The target is the bacterial very short patch repair endonuclease.

Target sequence: MKNSPVPEPRDPLTPQQRSERMSRIRSRDTKPEMCIRRLVHGMGYRYRLHRRGVPGTPDLVFSSRKKVIFVHGCFWHLHGCTHYKMPQTRREFWLKKLEANVQRDQRVLLELANLGWESLVIWECELRDVASLRNRIVDFLGSASKKRDTGKK

Starting binder sequence: QDFKDYFKSFEEALELAEELYEDLEDIVQELPDAGGEDLREFYKDFRELLSEFEEAYEKNDEEALEDFAMQLKFLIEQFEDKYDRYENQ

Predicted structure:
């Protein structure tokens, strides 16, 4: 039959219930951006998650260095690598959506450059080679914090 | 990447999507007129794709199920992003 059941407006999820449901989704998969955030933090860099006036909502913002890092899902941003499949049904729907993402990505990178920001894009599939990622991050960001310690220099 | 990186089975993927749909329904019912339009549009898109996934499940169409499970993976990622933005308004 065609009519939906009456909704249950009396018992919306409490904040704790909502957090618990989201936690189950997140705990099943470690987000690529969380992996990169942990890696960058462990390497001694400080970053912000958001900064007003920085287009594109980068995953990491290094304000003092005027640099940003984007972490792209390979499917969502059409990387073209072998680590994802394109949907076989509804291809026009997906191509339109994914091509719009790519066009927005390109515009965002140009806008950042015009504002004097440098950008690094890290793809989800590149998380497989952490040693290579560490080298690319150091090359991109430069030296980590200048905090004094008693160790070697 | 295969749907199995996210889901143990099509049944589990469908179950999680149905739970998320219920959460969306509750949220949409309480949205103010301003600031909630992205979530309302997402709700309509999500409902349509969930219906297609359920139909493929009833038909036991494995190829369609793999395809829609990947589409649902995409929508779940999008939901998290839109919901986080809504919560931070």
């Amino acid at each position: 039959m065609k009519n939906s059941p009456v909704p249950e407006p009396r018992d919306p999820l409490t904040p704790q219930q909502r957090s618990e449901r989201m936690s189950r989704i997140r705990s099943r998969d470690t987000k690529p951006e969380m992996c990169i955030r942990r890696l960058v933090h462990g390497m001694g860099y400080r970053y912000r998650l958001h900064r007003r006036g920085v287009p594109g909502t980068p995953d990491l913002v290094f304000s003092s260095r005027k640099k940003v890092i984007f972490v792209h899902g390979c499917f969502w941003h059409l990387h073209g690598c072998t680590h994802y499949k394109m949907p076989q049904t509804r291809r026009e729907f997906w191509l339109k959506k994914l091509e719009a993402n790519v066009q927005r990505d390109q515009r965002v990178l140009l806008e950042l450059a015009n504002l004097g920001w440098e950008s690094l894009v890290i793809w989800e599939c590149e998380l497989r080679d952490v040693a290579s990622l560490r080298n690319r991050i150091v090359d991109f960001l430069g030296s980590a914090s200048k905090k004094r310690d008693t160790g070697k220099k | 990447q295969d749907f199995k990186d996210y889901f143990k089975s099509f049944e589990e993927a469908l179950e999680l999507a149905e739970e998320l749909y219920e959460d969306l329904e509750d949220i949409v019912q309480e949205l103010p007129d301003a600031g909630g339009e992205d979530l309302r549009e997402f709700y309509k898109d999500f409902r349509e794709l969930l219906s297609e996934f359920e139909e493929a499940y009833e038909k036991n169409d494995e190829e369609a199920l793999e395809d829609f499970a990947m589409q649902l993976k995409f929508l779940i990622e999008q939901f998290e992003d839109k919901y986080d933005r809504y919560e931070n308004q």

All structures and outcomes here are computer predictions, with binding judged by a model's score rather than measured.

Problem: The binder's Asp23, in helix 1, touches target Leu13 and forms a salt bridge with Arg21, while its Phe79, in helix 3, grazes target Met22. How does a design with D23L and F79W compare with the start?

Solution: It scores above the start and becomes the parent, the design on which further replacements are made. The binder shifts, setting Leu23 against target Leu13, Arg18 and Met22, Trp79 against Met22, and Leu20 against Ile25. Better coverage of this largely nonpolar patch probably helps, though neither replacement is tested alone.

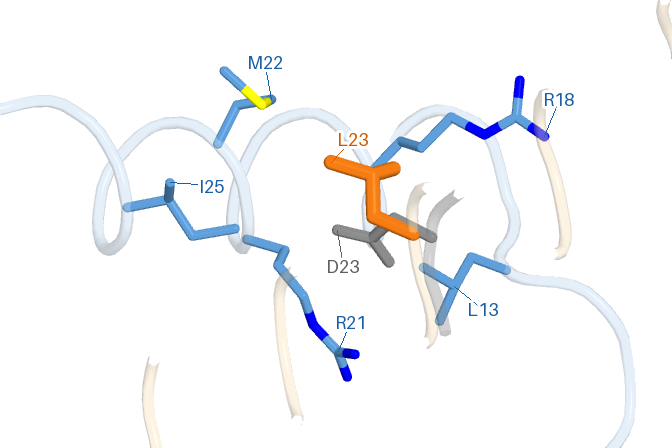
D23L is shown with the old side chain in gray, the new one in orange, and target Leu13, Arg18, Arg21, Met22 and Ile25 in blue. In every panel, a dashed line is a polar contact in that particular model; the discussion ignores those that don't recur across predictions.

Problem: Ile27 in binder helix 1 just reaches target Arg18, and Tyr83 in helix 3 rests on target Met22. What do I27D and Y83W do?

Solution: The design scores about level with the parent, which is kept. Asp27 gains a salt bridge to target Arg18 as binder Glu30 loses its own, and Trp83 finds no lasting contact. One acid may simply be standing in for another.

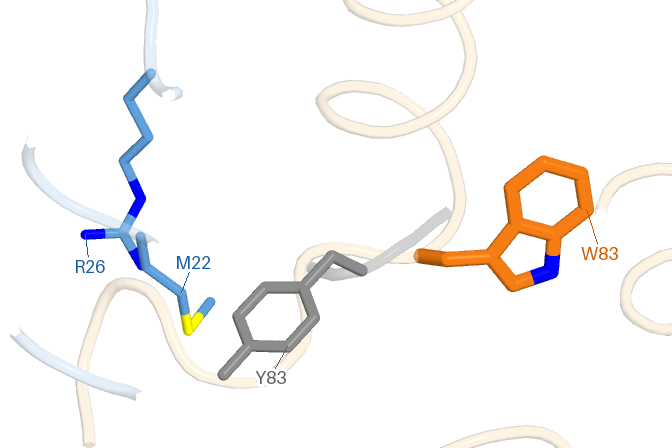
Y83W is shown with target Met22 and Arg26.

Problem: In binder helix 3, Gln78 lies against target Trp76, while Glu80 touches target Arg26 and hydrogen-bonds to the Ser27 backbone. What follows from Q78E and E80L?

Solution: This design is expected to be a stronger binder, and both replacements are carried forward. Glu78 stays on target Trp76 and adds a salt bridge to Lys97, while Leu80 meets target Ile25, Arg26 and Asp29. Binder Phe7, Glu12 and Leu16 also engage target Arg28. The new charge pairs and the removal of an acid near Asp29 could each contribute.

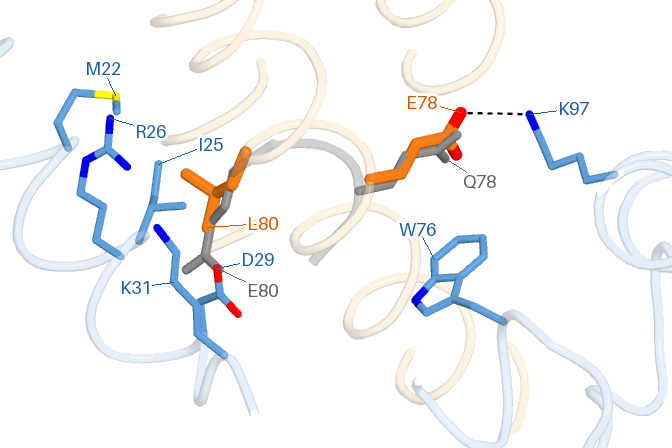
Q78E and E80L are shown with target Ile25, Arg26, Asp29, Trp76 and Lys97.

Problem: Also in helix 3, binder Phe74 sits among target Phe75, Trp76 and Trp94, and binder Asp84 pairs with target Arg26. How do F74I and D84M fare?

Solution: By the score, the design is inferior to the parent. Ile74 reaches the same aromatic residues, but Met84 touches Arg26 without a salt bridge. A smaller side chain may fill the aromatic site less well, or the missing charge may matter.

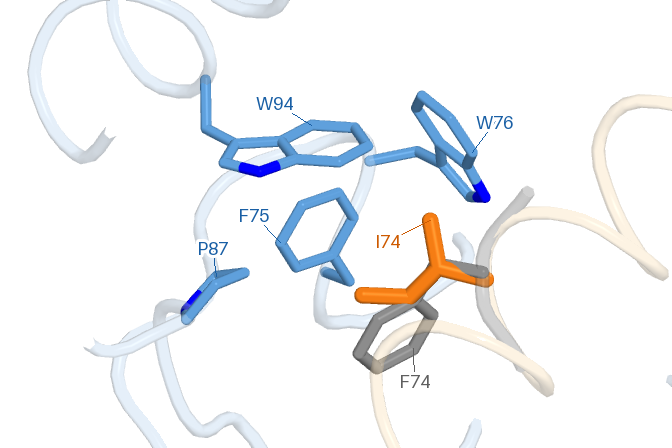
F74I is shown with target Phe75, Trp76, Pro87 and Trp94.

Problem: Gln71 in binder helix 3 contacts target Pro87 and hydrogen-bonds to Thr89, Arg90 and Trp94. What is the effect of Q71D?

Solution: The design scores below the parent. Asp71 retains only the bond to Trp94, and binder Asp67 loses its bonds to the target backbone. Aspartate is shorter and cannot donate a side-chain hydrogen bond, which probably explains the broken network.

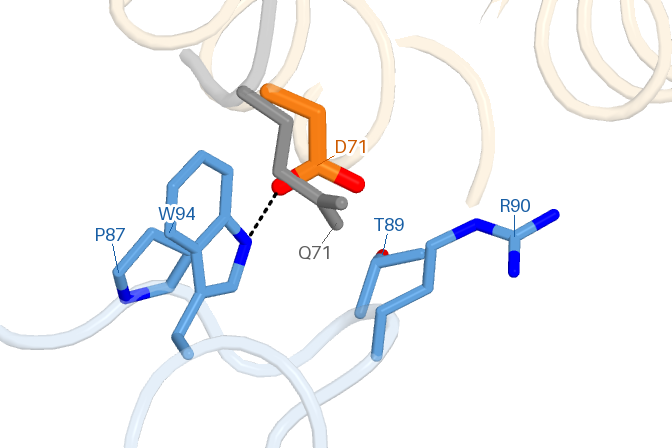
Q71D is shown with target Pro87, Thr89, Arg90 and Trp94.

Problem: Glu52 in binder helix 2 forms a salt bridge with target Arg90, and binder Leu80 lies against target Ile25, Arg26 and Asp29. Where do E52R and L80V leave the design?

Solution: Predicted binding hardly changes, so the parent stays. Arg52 touches Arg90 despite their like charges, and Val80 keeps Arg26 and Asp29 but misses Ile25. This suggests that the salt bridge is dispensable and that position 80 tolerates a smaller nonpolar residue.

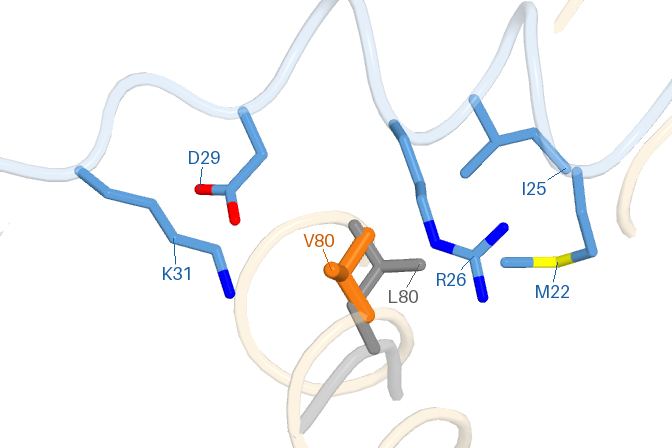
L80V is shown with target Ile25, Arg26 and Asp29.

Problem: Leu49 in binder helix 2 only brushes target Arg90. How does L49F compare with the parent?

Solution: It is superior by the score and becomes the new parent. Phe49 settles against Arg90, plausibly because a flat ring suits arginine's flat, charged end. The salt bridge from binder Glu52 disappears, while binder Lys73 and Phe74 gain contact with target Tyr84.

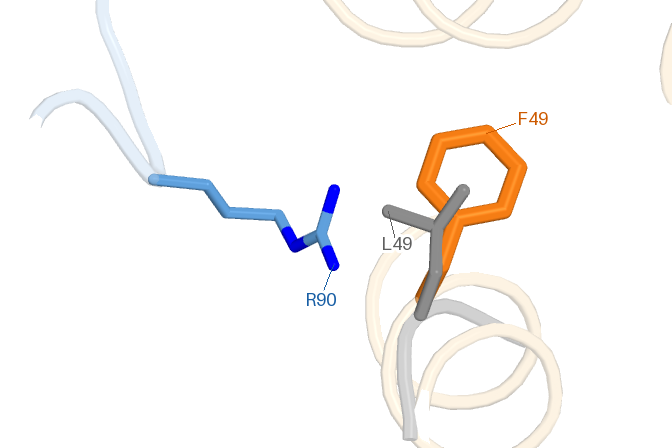
L49F is shown with target Arg90.

Problem: Binder Gln71 bonds to target Thr89, Arg90 and Trp94, and binder Phe74 now touches target Phe75, Trp76, Tyr84 and Trp94. What happens with Q71K and F74W?

Solution: The design scores far below the parent. It cannot be placed reliably on the target, so its contacts are unknown. A positive charge near Arg90, an oversized ring, or both may be responsible.

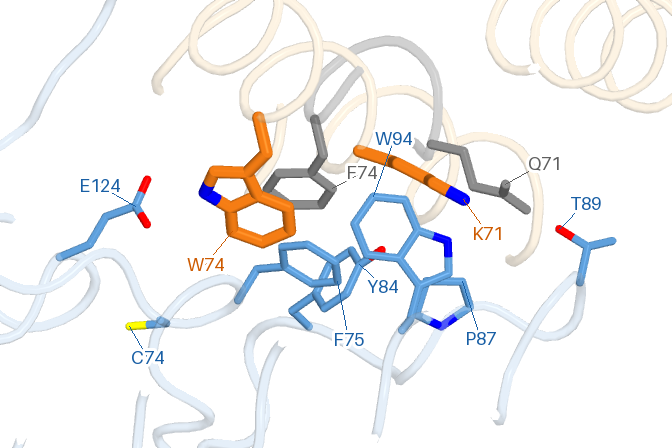
Q71K and F74W are shown with target Phe75, Tyr84, Pro87, Thr89 and Trp94.

Problem: In binder helix 1, Glu19 contacts target Arg21 and forms a salt bridge with Arg24, while Leu23 covers target Leu13, Arg18 and Met22. What comes of E19Q and L23Q?

Solution: A much weaker binder is expected. The binder moves, leaving Gln19 with a glancing contact to Arg21 and Gln23 with only Met22. Losing both a charge pair and a nonpolar anchor probably loosens helix 1, although their shares cannot be separated.

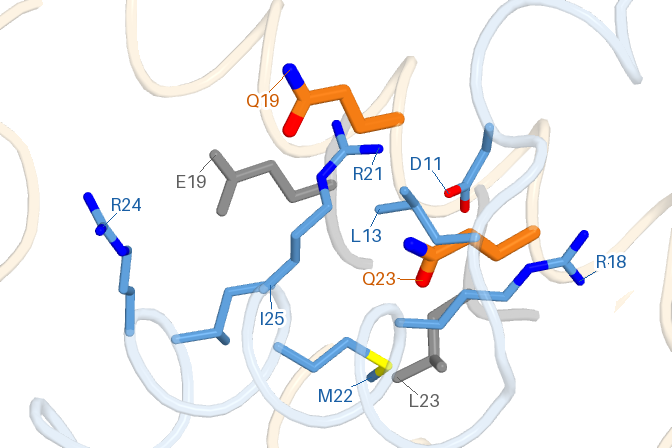
E19Q and L23Q are shown with target Leu13, Arg18, Arg21, Met22 and Arg24.

Problem: The parent's Gln71 bonds to target Thr89, Arg90 and Trp94, and its Phe74 occupies the target's aromatic cluster. How do Q71R and F74L fare?

Solution: This design is greatly inferior by the score. No dependable bound arrangement emerges, so contacts offer no explanation. Arginine may crowd or repel target Arg90, and leucine lacks the ring that faces the cluster.

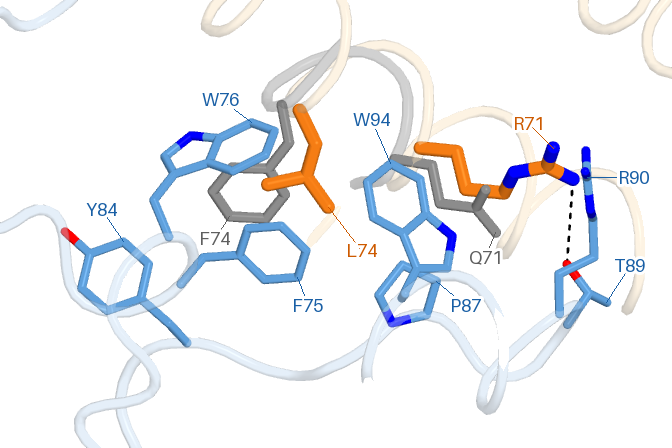
Q71R and F74L are shown with target Phe75, Trp76, Thr89, Arg90 and Trp94.

Problem: In binder helix 3, Glu77 hydrogen-bonds to target Trp76 near the like-charged Asp29, and Asp84 pairs with target Arg26. What do E77G and D84A do?

Solution: Together they score far below the parent. Gly77 scarcely reaches Asp29, Ala84 has no stable partner, and binder Phe74 loses target Trp94. The missing polar bonds are a likely cause, and glycine may also destabilize the helix.

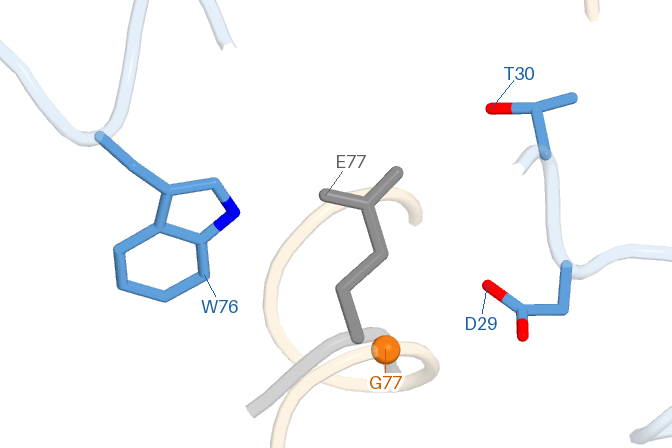
E77G is shown with target Asp29, Thr30 and Trp76.

Problem: Glu66 in binder helix 3 makes no consistent contact with the target. What is the effect of E66D?

Solution: The score is essentially unchanged, and the parent is retained. Asp66 likewise has no steady partner. Binder Met70 and Lys73 lose touch with target Lys85 and Tyr84, respectively, suggesting that those contacts matter little.

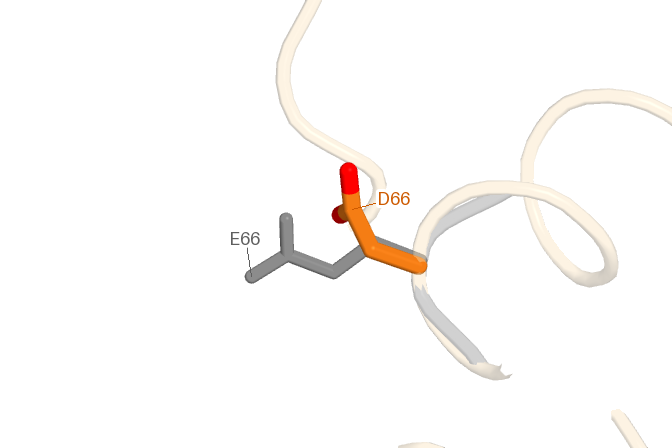
E66D is shown with no target residue close enough to draw.

Problem: In binder helix 1, Glu22 touches target Arg10 and pairs with Arg21, while Glu25 pairs with Arg10. How does a design with E22D and E25V compare?

Solution: It is expected to be a weaker binder than the parent. Asp22 forms salt bridges with both arginines, but Val25 merely skims target Pro7, and binder Leu23 loses target Leu13. The shorter acid may not make up for the lost charge and packing.

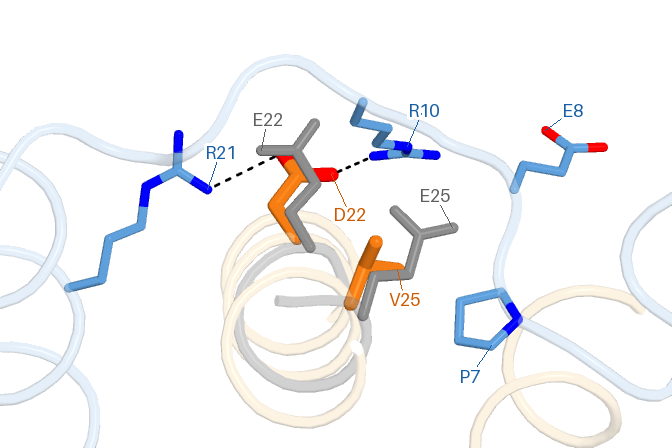
E22D and E25V are shown with target Pro7, Glu8, Arg10 and Arg21.

Problem: Binder Glu77 lies close to target Asp29 and hydrogen-bonds to target Trp76. What happens with E77V alone?

Solution: The design scores below the parent. Val77 leans on Trp76 but cannot accept its hydrogen bond. That bond may outweigh any repulsion from Asp29, and valine is also less suited to a helix.

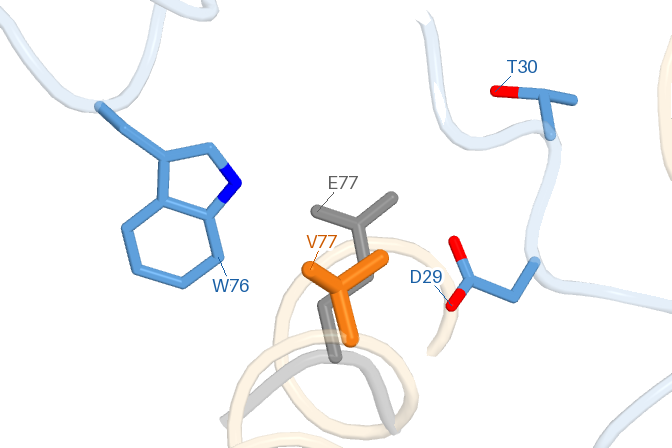
E77V is shown with target Asp29, Thr30 and Trp76.

Problem: Gln1, in the binder's opening loop, hydrogen-bonds to target His83 and touches Tyr84. What follows from Q1T?

Solution: The two designs score about alike, so the parent stands. Thr1 still touches His83 and bonds to it backbone to backbone, which may make the side chain less important.

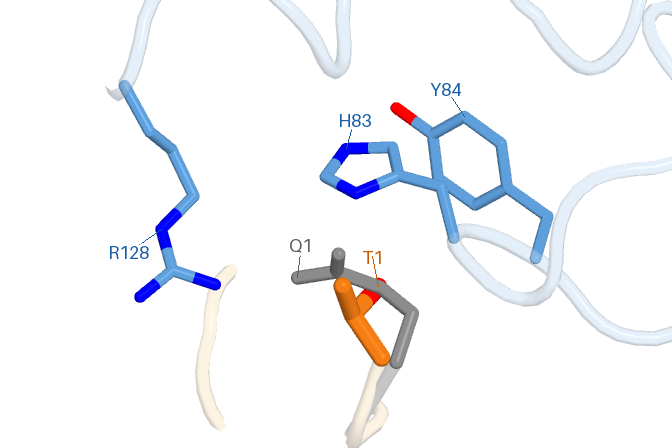
Q1T is shown with target His83, Tyr84 and Arg128.

Problem: Binder Glu22 contacts target Arg10 and Arg21. Asp67, in binder helix 3, touches target Pro87 and hydrogen-bonds to the Gln88 and Thr89 backbone and the Thr89 side chain. How do E22Y and D67Q fare?

Solution: The result is expected to be a far weaker binder. Tyr22 stays on Arg10 without the salt bridge to Arg21. Gln67 keeps the backbone bonds but loses Pro87 and the Thr89 side-chain bond. Removing either acid could account for the drop.

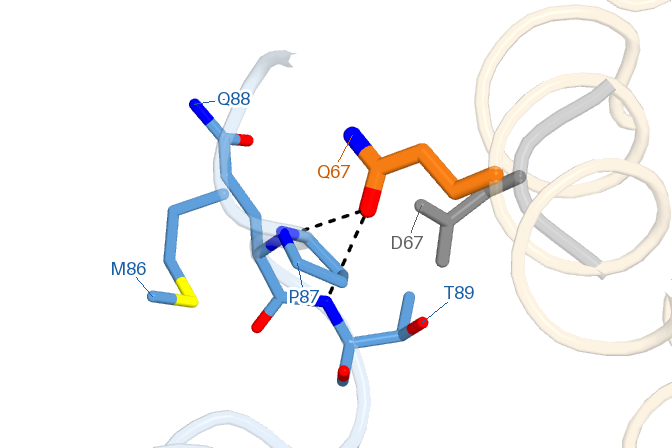
D67Q is shown with target Met86, Pro87, Gln88 and Thr89.

Problem: In binder helix 3, Asp67 holds the target loop from Pro87 to Thr89, and Leu75 rests against target Phe93 and Trp94. What comes of D67S and L75Y?

Solution: The score marks this design as inferior to the parent. Ser67 bonds only to Thr89, while Tyr75 keeps Trp94 and bonds to target Arg90 but loses Phe93. Serine may be too short to reach the loop's backbone, and tyrosine may fit less snugly.

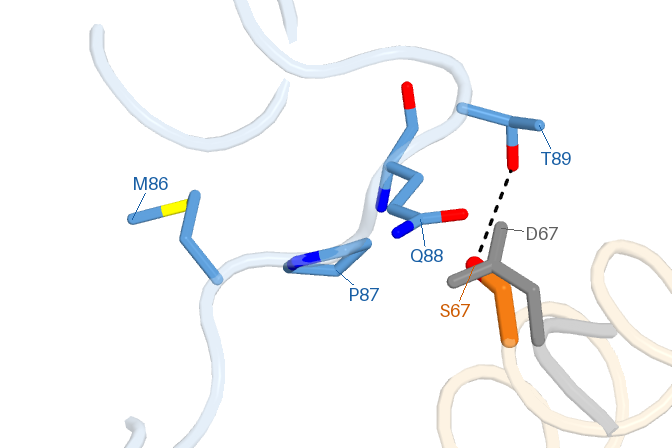
D67S is shown with target Met86, Pro87, Gln88 and Thr89.

Problem: Binder Phe74 nestles among target Phe75, Trp76, Tyr84 and Trp94. What does F74E do?

Solution: The design scores far below the parent. Glu74 touches Phe75 and hydrogen-bonds to Trp76, but no longer reaches Tyr84 or Trp94. One hydrogen bond probably cannot repay the cost of removing a ring and placing a charge in nonpolar surroundings.

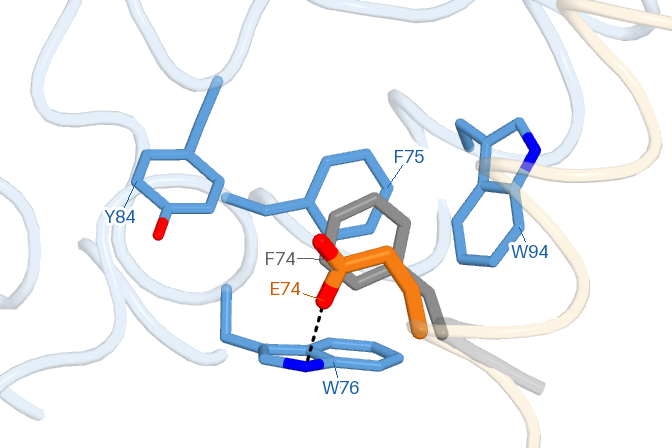
F74E is shown with target Phe75, Trp76, Tyr84 and Trp94.

The best design overall carries D23L, L49F, Q78E, F79W and E80L. It scores far above the start, and its interface is predicted with confidence.

Final binder sequence: QDFKDYFKSFEEALELAEELYELLEDIVQELPDAGGEDLREFYKDFREFLSEFEEAYEKNDEEALEDFAMQLKFLIEEWLDKYDRYENQ

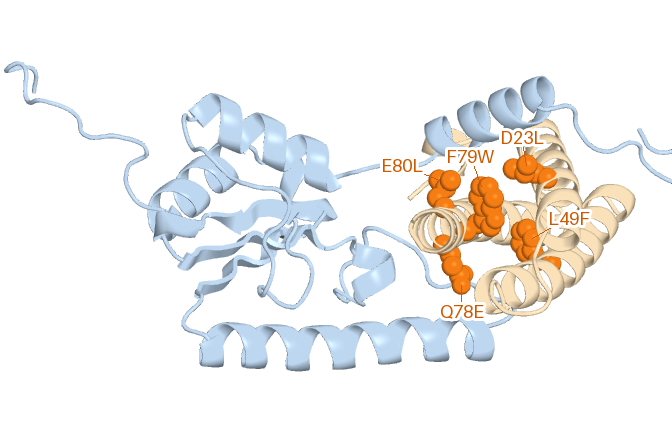
The final complex is shown with the target in pale blue, the binder in pale orange, and side chains that differ from the start as orange spheres.

Against this target, the predictions favor a binder whose helix 3 offers phenylalanine at 74 to the aromatic cluster, glutamine at 71 to target Thr89, Arg90 and Trp94, and glutamate at 77 to target Trp76. In helix 2, they favor phenylalanine at 49 against target Arg90. Single replacements support each of these choices.

Paired replacements point less directly to nonpolar binder residues at 23, 79 and 80, near target Met22 and Ile25, and to aspartate at 67 for the target loop around Thr89. They also suggest acids at 19, 22, 25, 78 and 84, facing the target's arginines and Lys97. Binder positions 1 and 66 tolerate the mild replacements tried. The predictions favor avoiding charged residues at 71 and 74, glycine or valine at 77, and replacements that strip helix 1 of its interface acids and nonpolar anchor.